# A nanobody against L-rhamnose mutarotase

Our target was L-rhamnose mutarotase from Pseudomonadota: MPRRYYALDLRDDDAAIAEYERLHQPGNVWPEIAATIHASGIEEMEIFRTGNRLVMVVQVPDDYDVPIKRQVDDPMTHAWEALMDRYQQRLPWAETGQKWVPMARIFSLAETLSAGLSGKKT

The starting nanobody, numbered sequentially along its chain, was: EVQLVESGGGLVQAGGSLRLSCVASGITVSDHALAWYRQPPGNERDWVATIVDDKTFYADSVKGRFTVSRDNAKNTLYLQMNSLEPEDTATYYCWDRERPIWGQGTLVTVSS

The two are predicted to dock like this:
């Protein structure tokens, strides 16, 4: 099951970071948001932090060929994003309207090992 | 201690208007994401509206008819309900999204 990776920052402010983490704990995240993510076909979503840098890992079905489907007129999601705007900081290279920036994979051990095995006939 | 007290409910005819109030203590309404929910008789609570900072968001069923606002000097959240329909009959609750605290609710009955 393929995974997609995204980056975003928090404001470099200890109080903002702490509150962002609190809002994402079980029981504090809005149930409607979790339900919307699940209904969109996403199999798993995790967010990791180091300093003010976030990495979001999204697991999707094998036939999920498009970018994560945007929710166009879901006002609950828009309300959640407005709350998140208090704590989040756009990456300098983010495009207009982009929060989470997709990350490219630059190394895979498995692909490297498979290429080596393919070349081992000599 | 955080408290939310709703008021302003009552009986109103279809097409009428009503303004609900939610007086808060223990929090500052301008600093919190606040919401209105409603529970029709015998049904689950449904989301109505949310206010985050100066931005407002509405369920499709009430958009254009209901307006959420606040008065920071009175530490009060309002819900202005216009063009009321019998389907709007419910107990209305205010809700603090950042500190999950329900108010006591105020009953709105819309007669045909």
């Amino acid at each position: 099951m393929p995974r997609r990776y995204y980056a975003l920052d928090l404001r470099d402010d200890d109080a903002a970071i702490a509150e962002y983490e609190r809002l994402h704990q079980p029981g504090n995240v809005w149930p409607e948001i979790a339900a919307t993510i699940h209904a969109s076909g996403i199999e798993e979503m995790e967010i990791f932090r180091t300093g003010n840098r976030l990495v979001m890992v999204v697991q999707v079905p094998d036939d999920y060929d498009v970018p994560i489907k945007r929710q166009v007129d879901d006002p609950m999601t828009h309300a959640w994003e407005a709350l998140m705007d208090r704590y989040q900081q756009r990456l300098p290279w983010a495009e207009t309207g982009q929060k989470w920036v997709p990350m490219a994979r630059i190394f895979s051990l498995a692909e490297t090992l498979s290429a080596g095995l393919s070349g081992k006939k000599t | 201690e955080v408290q939310l007290v709703e008021s302003g409910g009552g009986l109103v005819q279809a097409g009428g208007s009503l303004r609900l109030s939610c007086v808060a203590s223990g929090i500052t309404v301008s600093d919190h994401a606040l919401a209105w929910y409603r529970q029709p008789p015998g049904n689950e609570r449904d989301w109505v509206a949310t206010i985050v900072d100066d931005k407002t968001f509405y369920a499709d069923s009430v958009k254009g008819r209901f307006t959420v606002s606040r008065d920071n000097a009175k530490n009060t959240l309002y819900l202005q309900m216009n063009s009321l329909e019998p389907e709007d009959t419910a107990t209305y609750y205010c809700w603090d999204r950042e500190r999950p605290i329900w108010g006591q609710g105020t009953l709105v009955t819309v007669s045909s």

All structures and outcomes here were computed, not measured, so any statement about binding is a prediction.

## CDR2 and CDR3

We began with two changes to the binder, T50V and P100N. T50, in CDR2, rested against the target's A79, while P100, in CDR3, had no lasting contact. This candidate outperformed the starting design in silico and became the reference, the design against which the next changes were made and judged.

V50 lay against the target's M76 as well as A79, N100 grazed its G27, and the binder's R97 let go of M76. Valine replaces threonine's hydroxyl with a methyl, which plausibly suited these nonpolar neighbours, but we could not divide the credit between the changes.

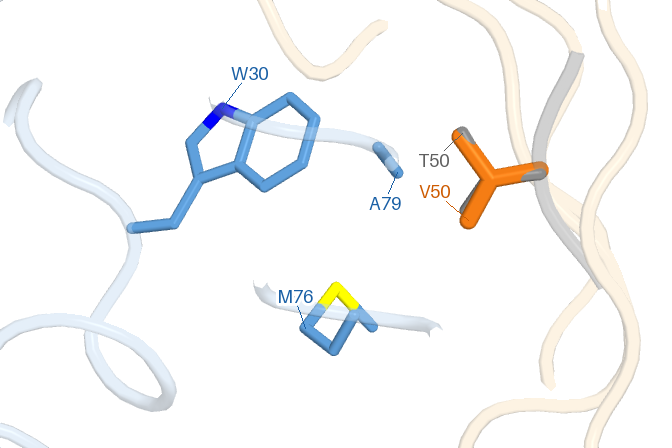
T50V near the target's W30, M76 and A79, with the old side chain gray, the new one orange and target residues blue. These views use one predicted model apiece and draw its polar contacts as dashes; the text goes by what most predictions agree on, which may be fewer bonds.

Next came D53Q together with R99D. The binder's D53, in CDR2, formed a salt bridge with the target's R86. Its R99, in CDR3, formed one with the target's E19, while sitting close to the like charge of R22. The modelled interface deteriorated sharply, and both changes were dropped.

No reliable bound arrangement emerged. Glutamine would remove the charge that paired with R86, and aspartate would present a negative charge to E19. Either could have done the damage.

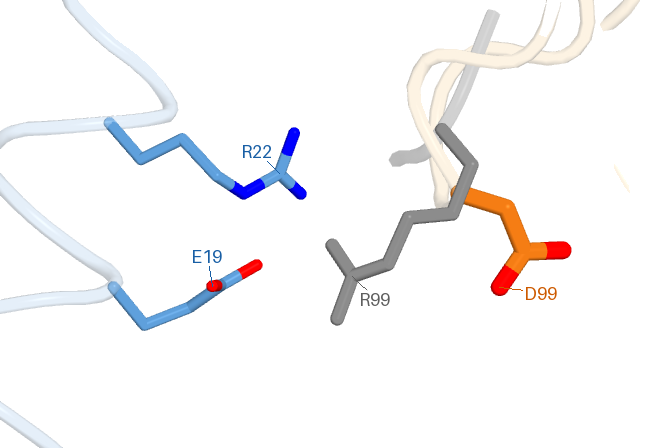
R99D beside the target's E19 and R22.

## CDR1 and CDR2 along a target helix

We then moved to CDR1 with D31E. The binder's D31 was hydrogen-bonded through its backbone to the target's R86. This candidate ran level with the reference in silico and was not kept. E31 made the same bond, as one might expect when only the side chain is lengthened. Elsewhere, a salt bridge between the binder's K55 and the target's D85 disappeared at no evident cost.

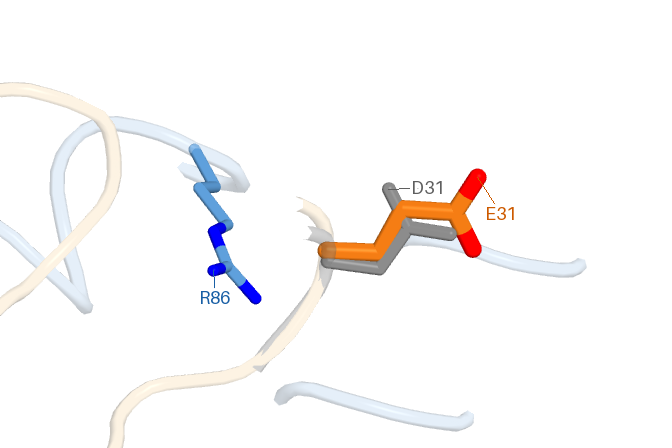
D31E next to the target's R86.

The following candidate carried F57W in CDR2, where the binder's phenylalanine lay across the target's H78, A79 and A82. The modelled interface was about as good as before, so F57 stayed.

Tryptophan kept those partners and reached the target's P75, and the binder's V52 picked up A79, while the K55 bridge to D85 was lost. There was evidently room for a larger ring, but touching more of the target brought no net gain.

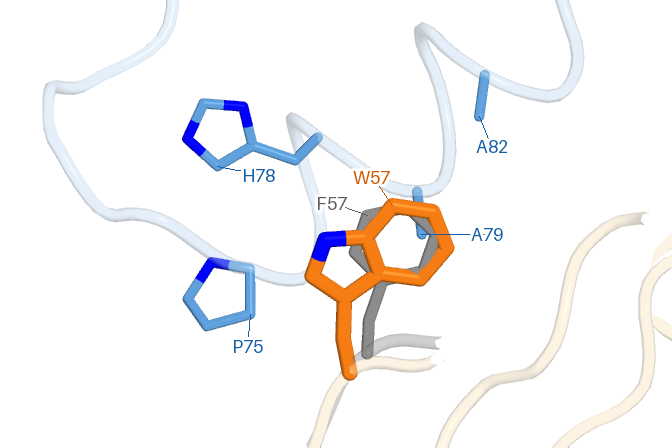
F57W against the target's P75, H78, A79 and A82.

D31T returned to the binder residue whose backbone held the target's R86, this time removing its charge. In silico, the candidate neither outperformed nor underperformed the reference, which stood. T31 preserved the backbone bond, suggesting that a negative charge was unnecessary here, even beside an arginine.

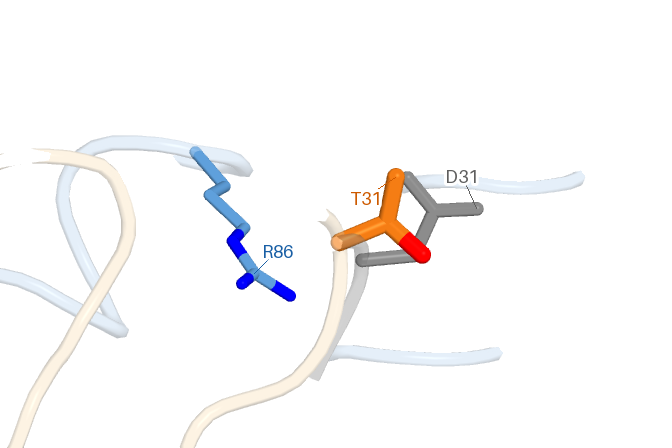
D31T beside the target's R86.

With D31S, the same aspartate, bonded by its backbone to the target's R86, gave way to a smaller polar residue. The modelled interface held steady, and we kept D31. Serine made the bond too. When side chains of differing size and charge all give the same result, the main chain is probably doing the work.

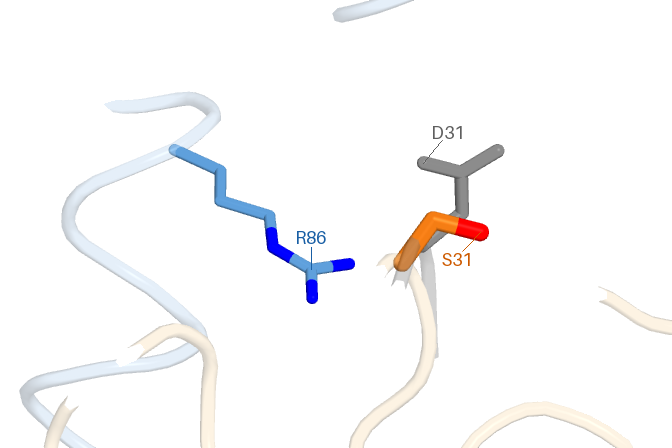
D31S with the target's R86.

## The nonpolar centre and its charged rim

The next candidate combined V50I and R99H. The binder's V50 sat against the target's M76 and A79, and its R99 paired with E19, near R22. This candidate underperformed in silico and was set aside.

I50 touched the same residues as valine, but H99 found no stable partner. The K55 bridge to D85 went, as did a backbone hydrogen bond between the binder's R97 and the target's W30. Histidine is shorter than arginine and mostly uncharged, so losing E19 was a likely cause, though crowding by isoleucine could not be excluded.

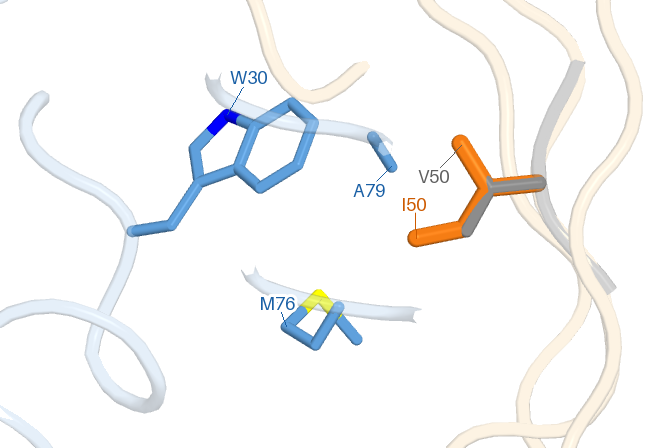
V50I among the target's W30, M76 and A79.

A33V enlarged a CDR1 residue of the binder that nestled against the target's L83. The modelled interface deteriorated, and alanine was retained.

V33 touched the target's W30 as well as L83. However, the binder's V50 came away from both M76 and A79, and R97 lost its backbone bond to W30. The branched side chain seemed to act as a wedge, gaining a contact for itself while holding its neighbours off the surface.

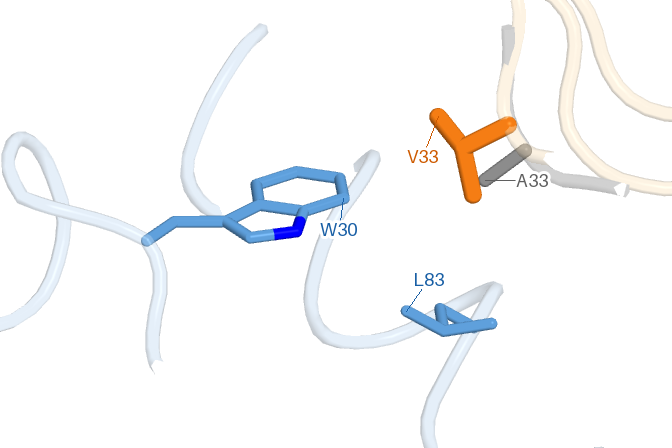
A33V near the target's W30 and L83.

Back in CDR2 we had V52P, at a binder valine that leaned on the target's A82 and L83. This candidate underperformed the reference by a wide margin in silico and was discarded.

The prediction gave no dependable pose, leaving no new contacts to inspect. Proline restricts the backbone and lacks an amide hydrogen, so it may have distorted the loop that also carried D53 toward the target's R86.

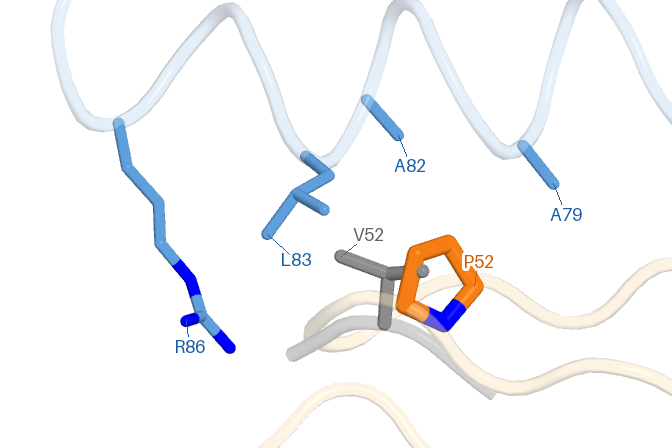
V52P laid onto the earlier design's pose, with the target's A79, A82, L83 and R86.

R99F then changed, on its own, the binder arginine that bridged to the target's E19 near R22. The modelled interface deteriorated severely, and R99 remained. Here too the nanobody could not be placed with confidence. Phenylalanine would remove the repulsion from R22, but it cannot pair with a glutamate, and that pairing apparently mattered much more.

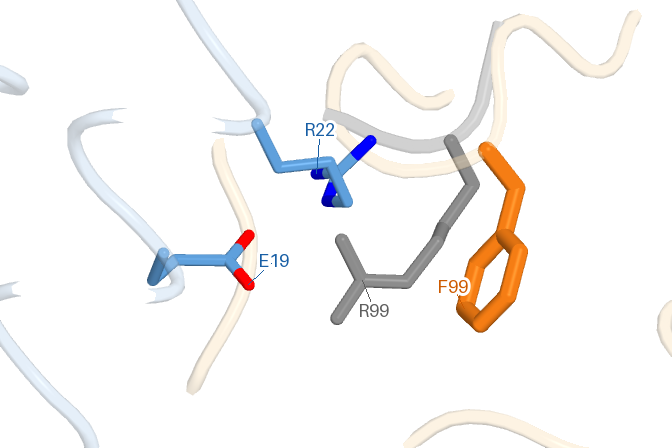
R99F laid onto the earlier design's pose, near the target's E19 and R22.

In CDR1, H32D replaced a binder histidine that only brushed the target's R86. The candidate underperformed in silico and was not carried forward.

D32 also just brushed R86, forming no salt bridge. Around it, the binder's A33 shifted from the target's L83 to W30, E98 lost its contact with L83, and R97 lost its backbone bond to W30. The histidine may have helped position the surrounding residues. An opposite charge nearby was, in any case, no guarantee of a pairing.

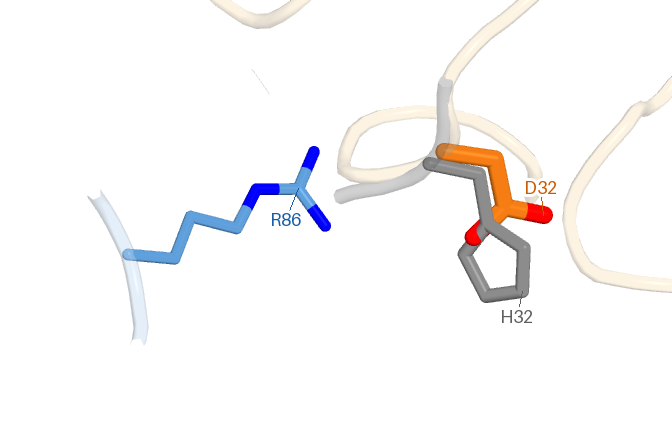
H32D beside the target's R86.

R99K exchanged one positive residue for another at the binder position that paired with the target's E19, close to R22. The modelled interface deteriorated, so arginine was kept.

K99 made no persistent contact, and the backbone bond between the binder's R97 and the target's W30 was lost again. Charge alone was apparently insufficient. Arginine's longer reach and flat, hydrogen-bonding guanidinium group could explain why none of the replacements tried here matched it.

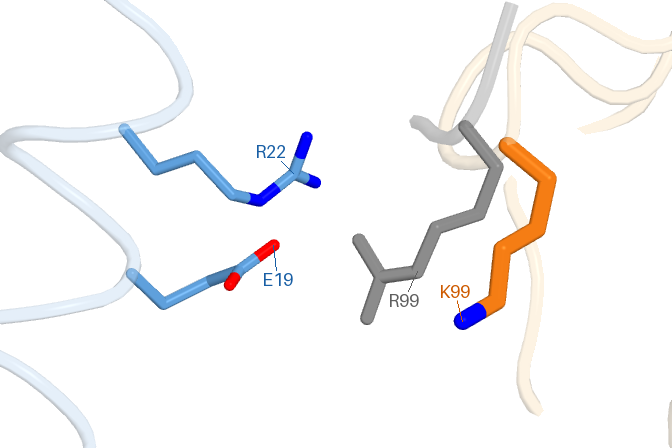
R99K near the target's E19 and R22.

## Around the target's W30 loop and R86

Our next change was R97M, in CDR3. The binder's R97 lay against the target's W30, bonded to it through the backbone, and formed a salt bridge with E32. This candidate outperformed the reference in silico and took its place.

M97 kept both interactions with W30 and added contact with the target's M76. The binder's Y37 settled against E32, and N100 hydrogen-bonded to the backbone of G27. Those gains came despite losing the bridge to E32 and the K55 bridge to D85, and despite the binder's D46 now lying near the like-charged E32. A flexible, nonpolar side chain probably fitted between W30 and M76 better than a charged one. So a salt bridge that looks valuable can sometimes be traded for better packing.

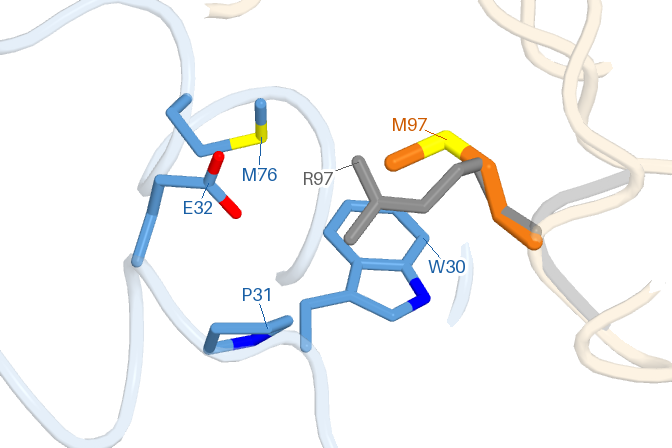
R97M among the target's W30, P31, E32 and M76.

D31E was then tried on this new reference, where the binder's D31 still made its backbone bond to the target's R86. The modelled interface was essentially unchanged, and the change was not adopted. E31 kept the bond, again suggesting that this side chain contributed little.

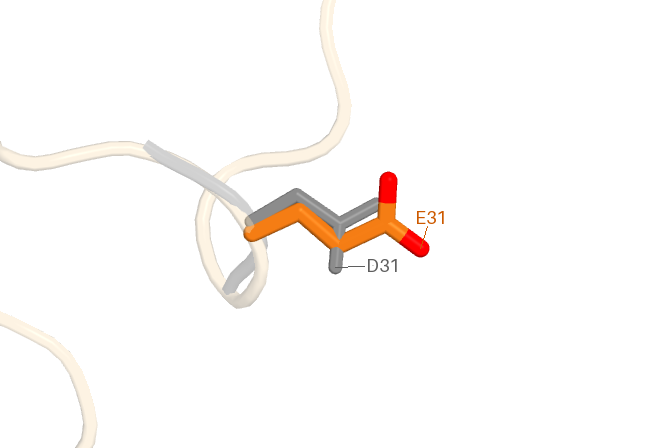
D31E in close-up, with no target residue near enough to be drawn.

W95F altered the base of the binder's CDR3, where tryptophan made only glancing contact with the target's W30 and P31. The modelled interface improved, and this candidate became the reference.

F95 itself had no regular contact with the target. The differences lay elsewhere: the binder's N100 gained a hydrogen bond to the target's N28, and D46 was no longer close to E32. The smaller ring may have let CDR3 settle more comfortably, although the contacts did not show how.

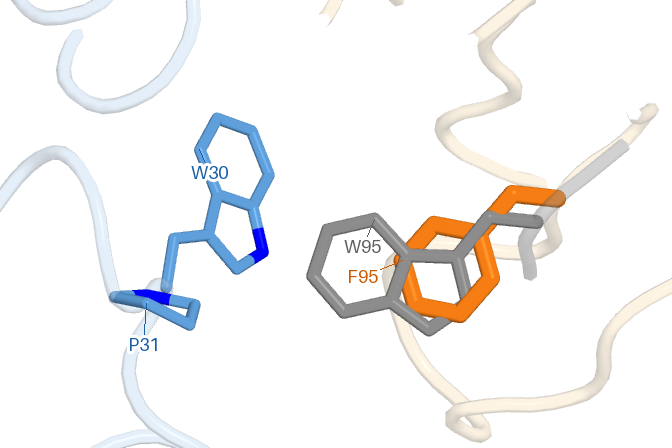
W95F near the target's W30 and P31.

N100D followed, at the binder asparagine that now hydrogen-bonded to the target's N28 and to the backbone of G27. In silico this candidate underperformed drastically, and N100 stayed.

No trustworthy complex was predicted. Aspartate has almost the same shape as asparagine, but it is charged and its side chain cannot donate a hydrogen bond. The target's loop probably needed a donor, or tolerated a negative charge poorly.

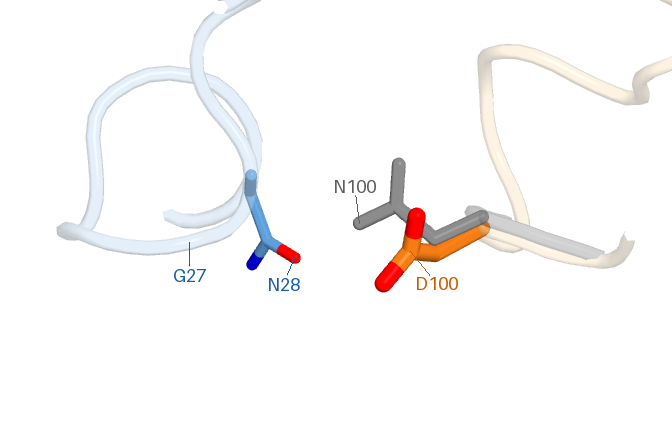
N100D laid onto the earlier design's pose, beside the target's G27 and N28.

## CDR2 against the target's helix

V52M lengthened the binder side chain that rested on the target's A82 and L83. The candidate underperformed in silico, and valine was retained.

M52 kept those partners and added A79. Meanwhile the binder's A33 lost L83, and F57 shifted from A82 toward P75. As with A33V, extra bulk seemed to displace neighbours that were already well seated.

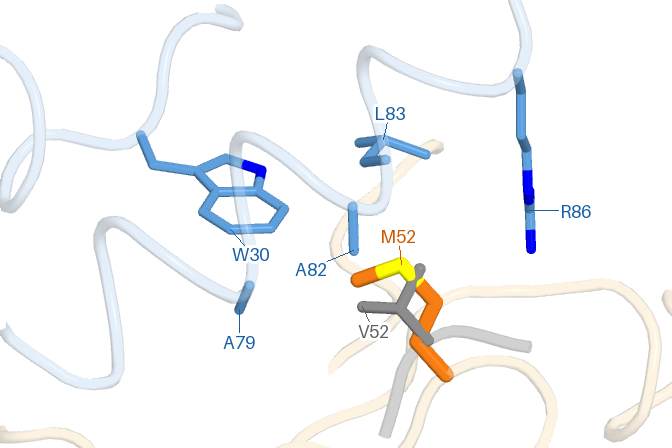
V52M among the target's W30, A79, A82, L83 and R86.

Another candidate paired D31E with F57T. The binder's D31 held the target's R86 through its backbone, and F57 covered H78, A79 and A82. The modelled interface deteriorated, and neither change was kept.

E31 maintained the backbone bond, but T57 touched only the target's P75. Because D31E alone had been neutral on this same reference, F57T was the likely cause. Threonine was presumably too small to cover the helix as either aromatic ring had.

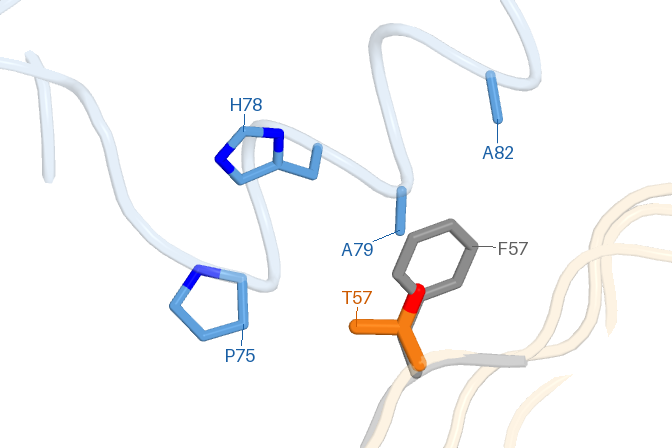
F57T near the target's P75, H78, A79 and A82.

## What this target wants from a binder

The best design carried T50V, W95F, R97M and P100N. It far outperformed the starting nanobody in silico, and its interface was predicted with confidence.

Its sequence was: EVQLVESGGGLVQAGGSLRLSCVASGITVSDHALAWYRQPPGNERDWVAVIVDDKTFYADSVKGRFTVSRDNAKNTLYLQMNSLEPEDTATYYCFDMERNIWGQGTLVTVSS

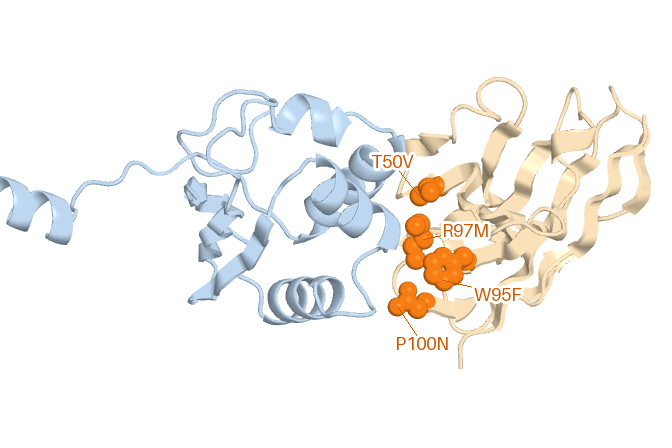
The whole final complex, with the target pale blue, the binder pale orange and the side chains that differ from the start as orange spheres.

The predictions favored a closely fitted nonpolar centre. Against the target's helix from P75 to L83, that meant a small alanine at binder position 33, compact valines at 50 and 52, and an aromatic ring at 57. Methionine was preferred to arginine at 97, between the target's W30 and M76, and phenylalanine to tryptophan at 95. The binder's framework residues W47, against P75 and M76, and Y37, bonded to E32, also contributed contacts but were never varied.

Around that centre, the predictions favored specific polar partners: arginine at binder position 99 for the target's E19, and asparagine at 100 for G27 and N28. The binder's D53 and E98 both paired with the target's R86, though neither was tested alone. Position 31, which bonded through its backbone, accepted every replacement tried.

The changes to avoid, by these predictions, were extra bulk at binder positions 33 or 52, proline at 52, a small side chain at 57, aspartate at 32 or 100, and replacing R99, even with lysine.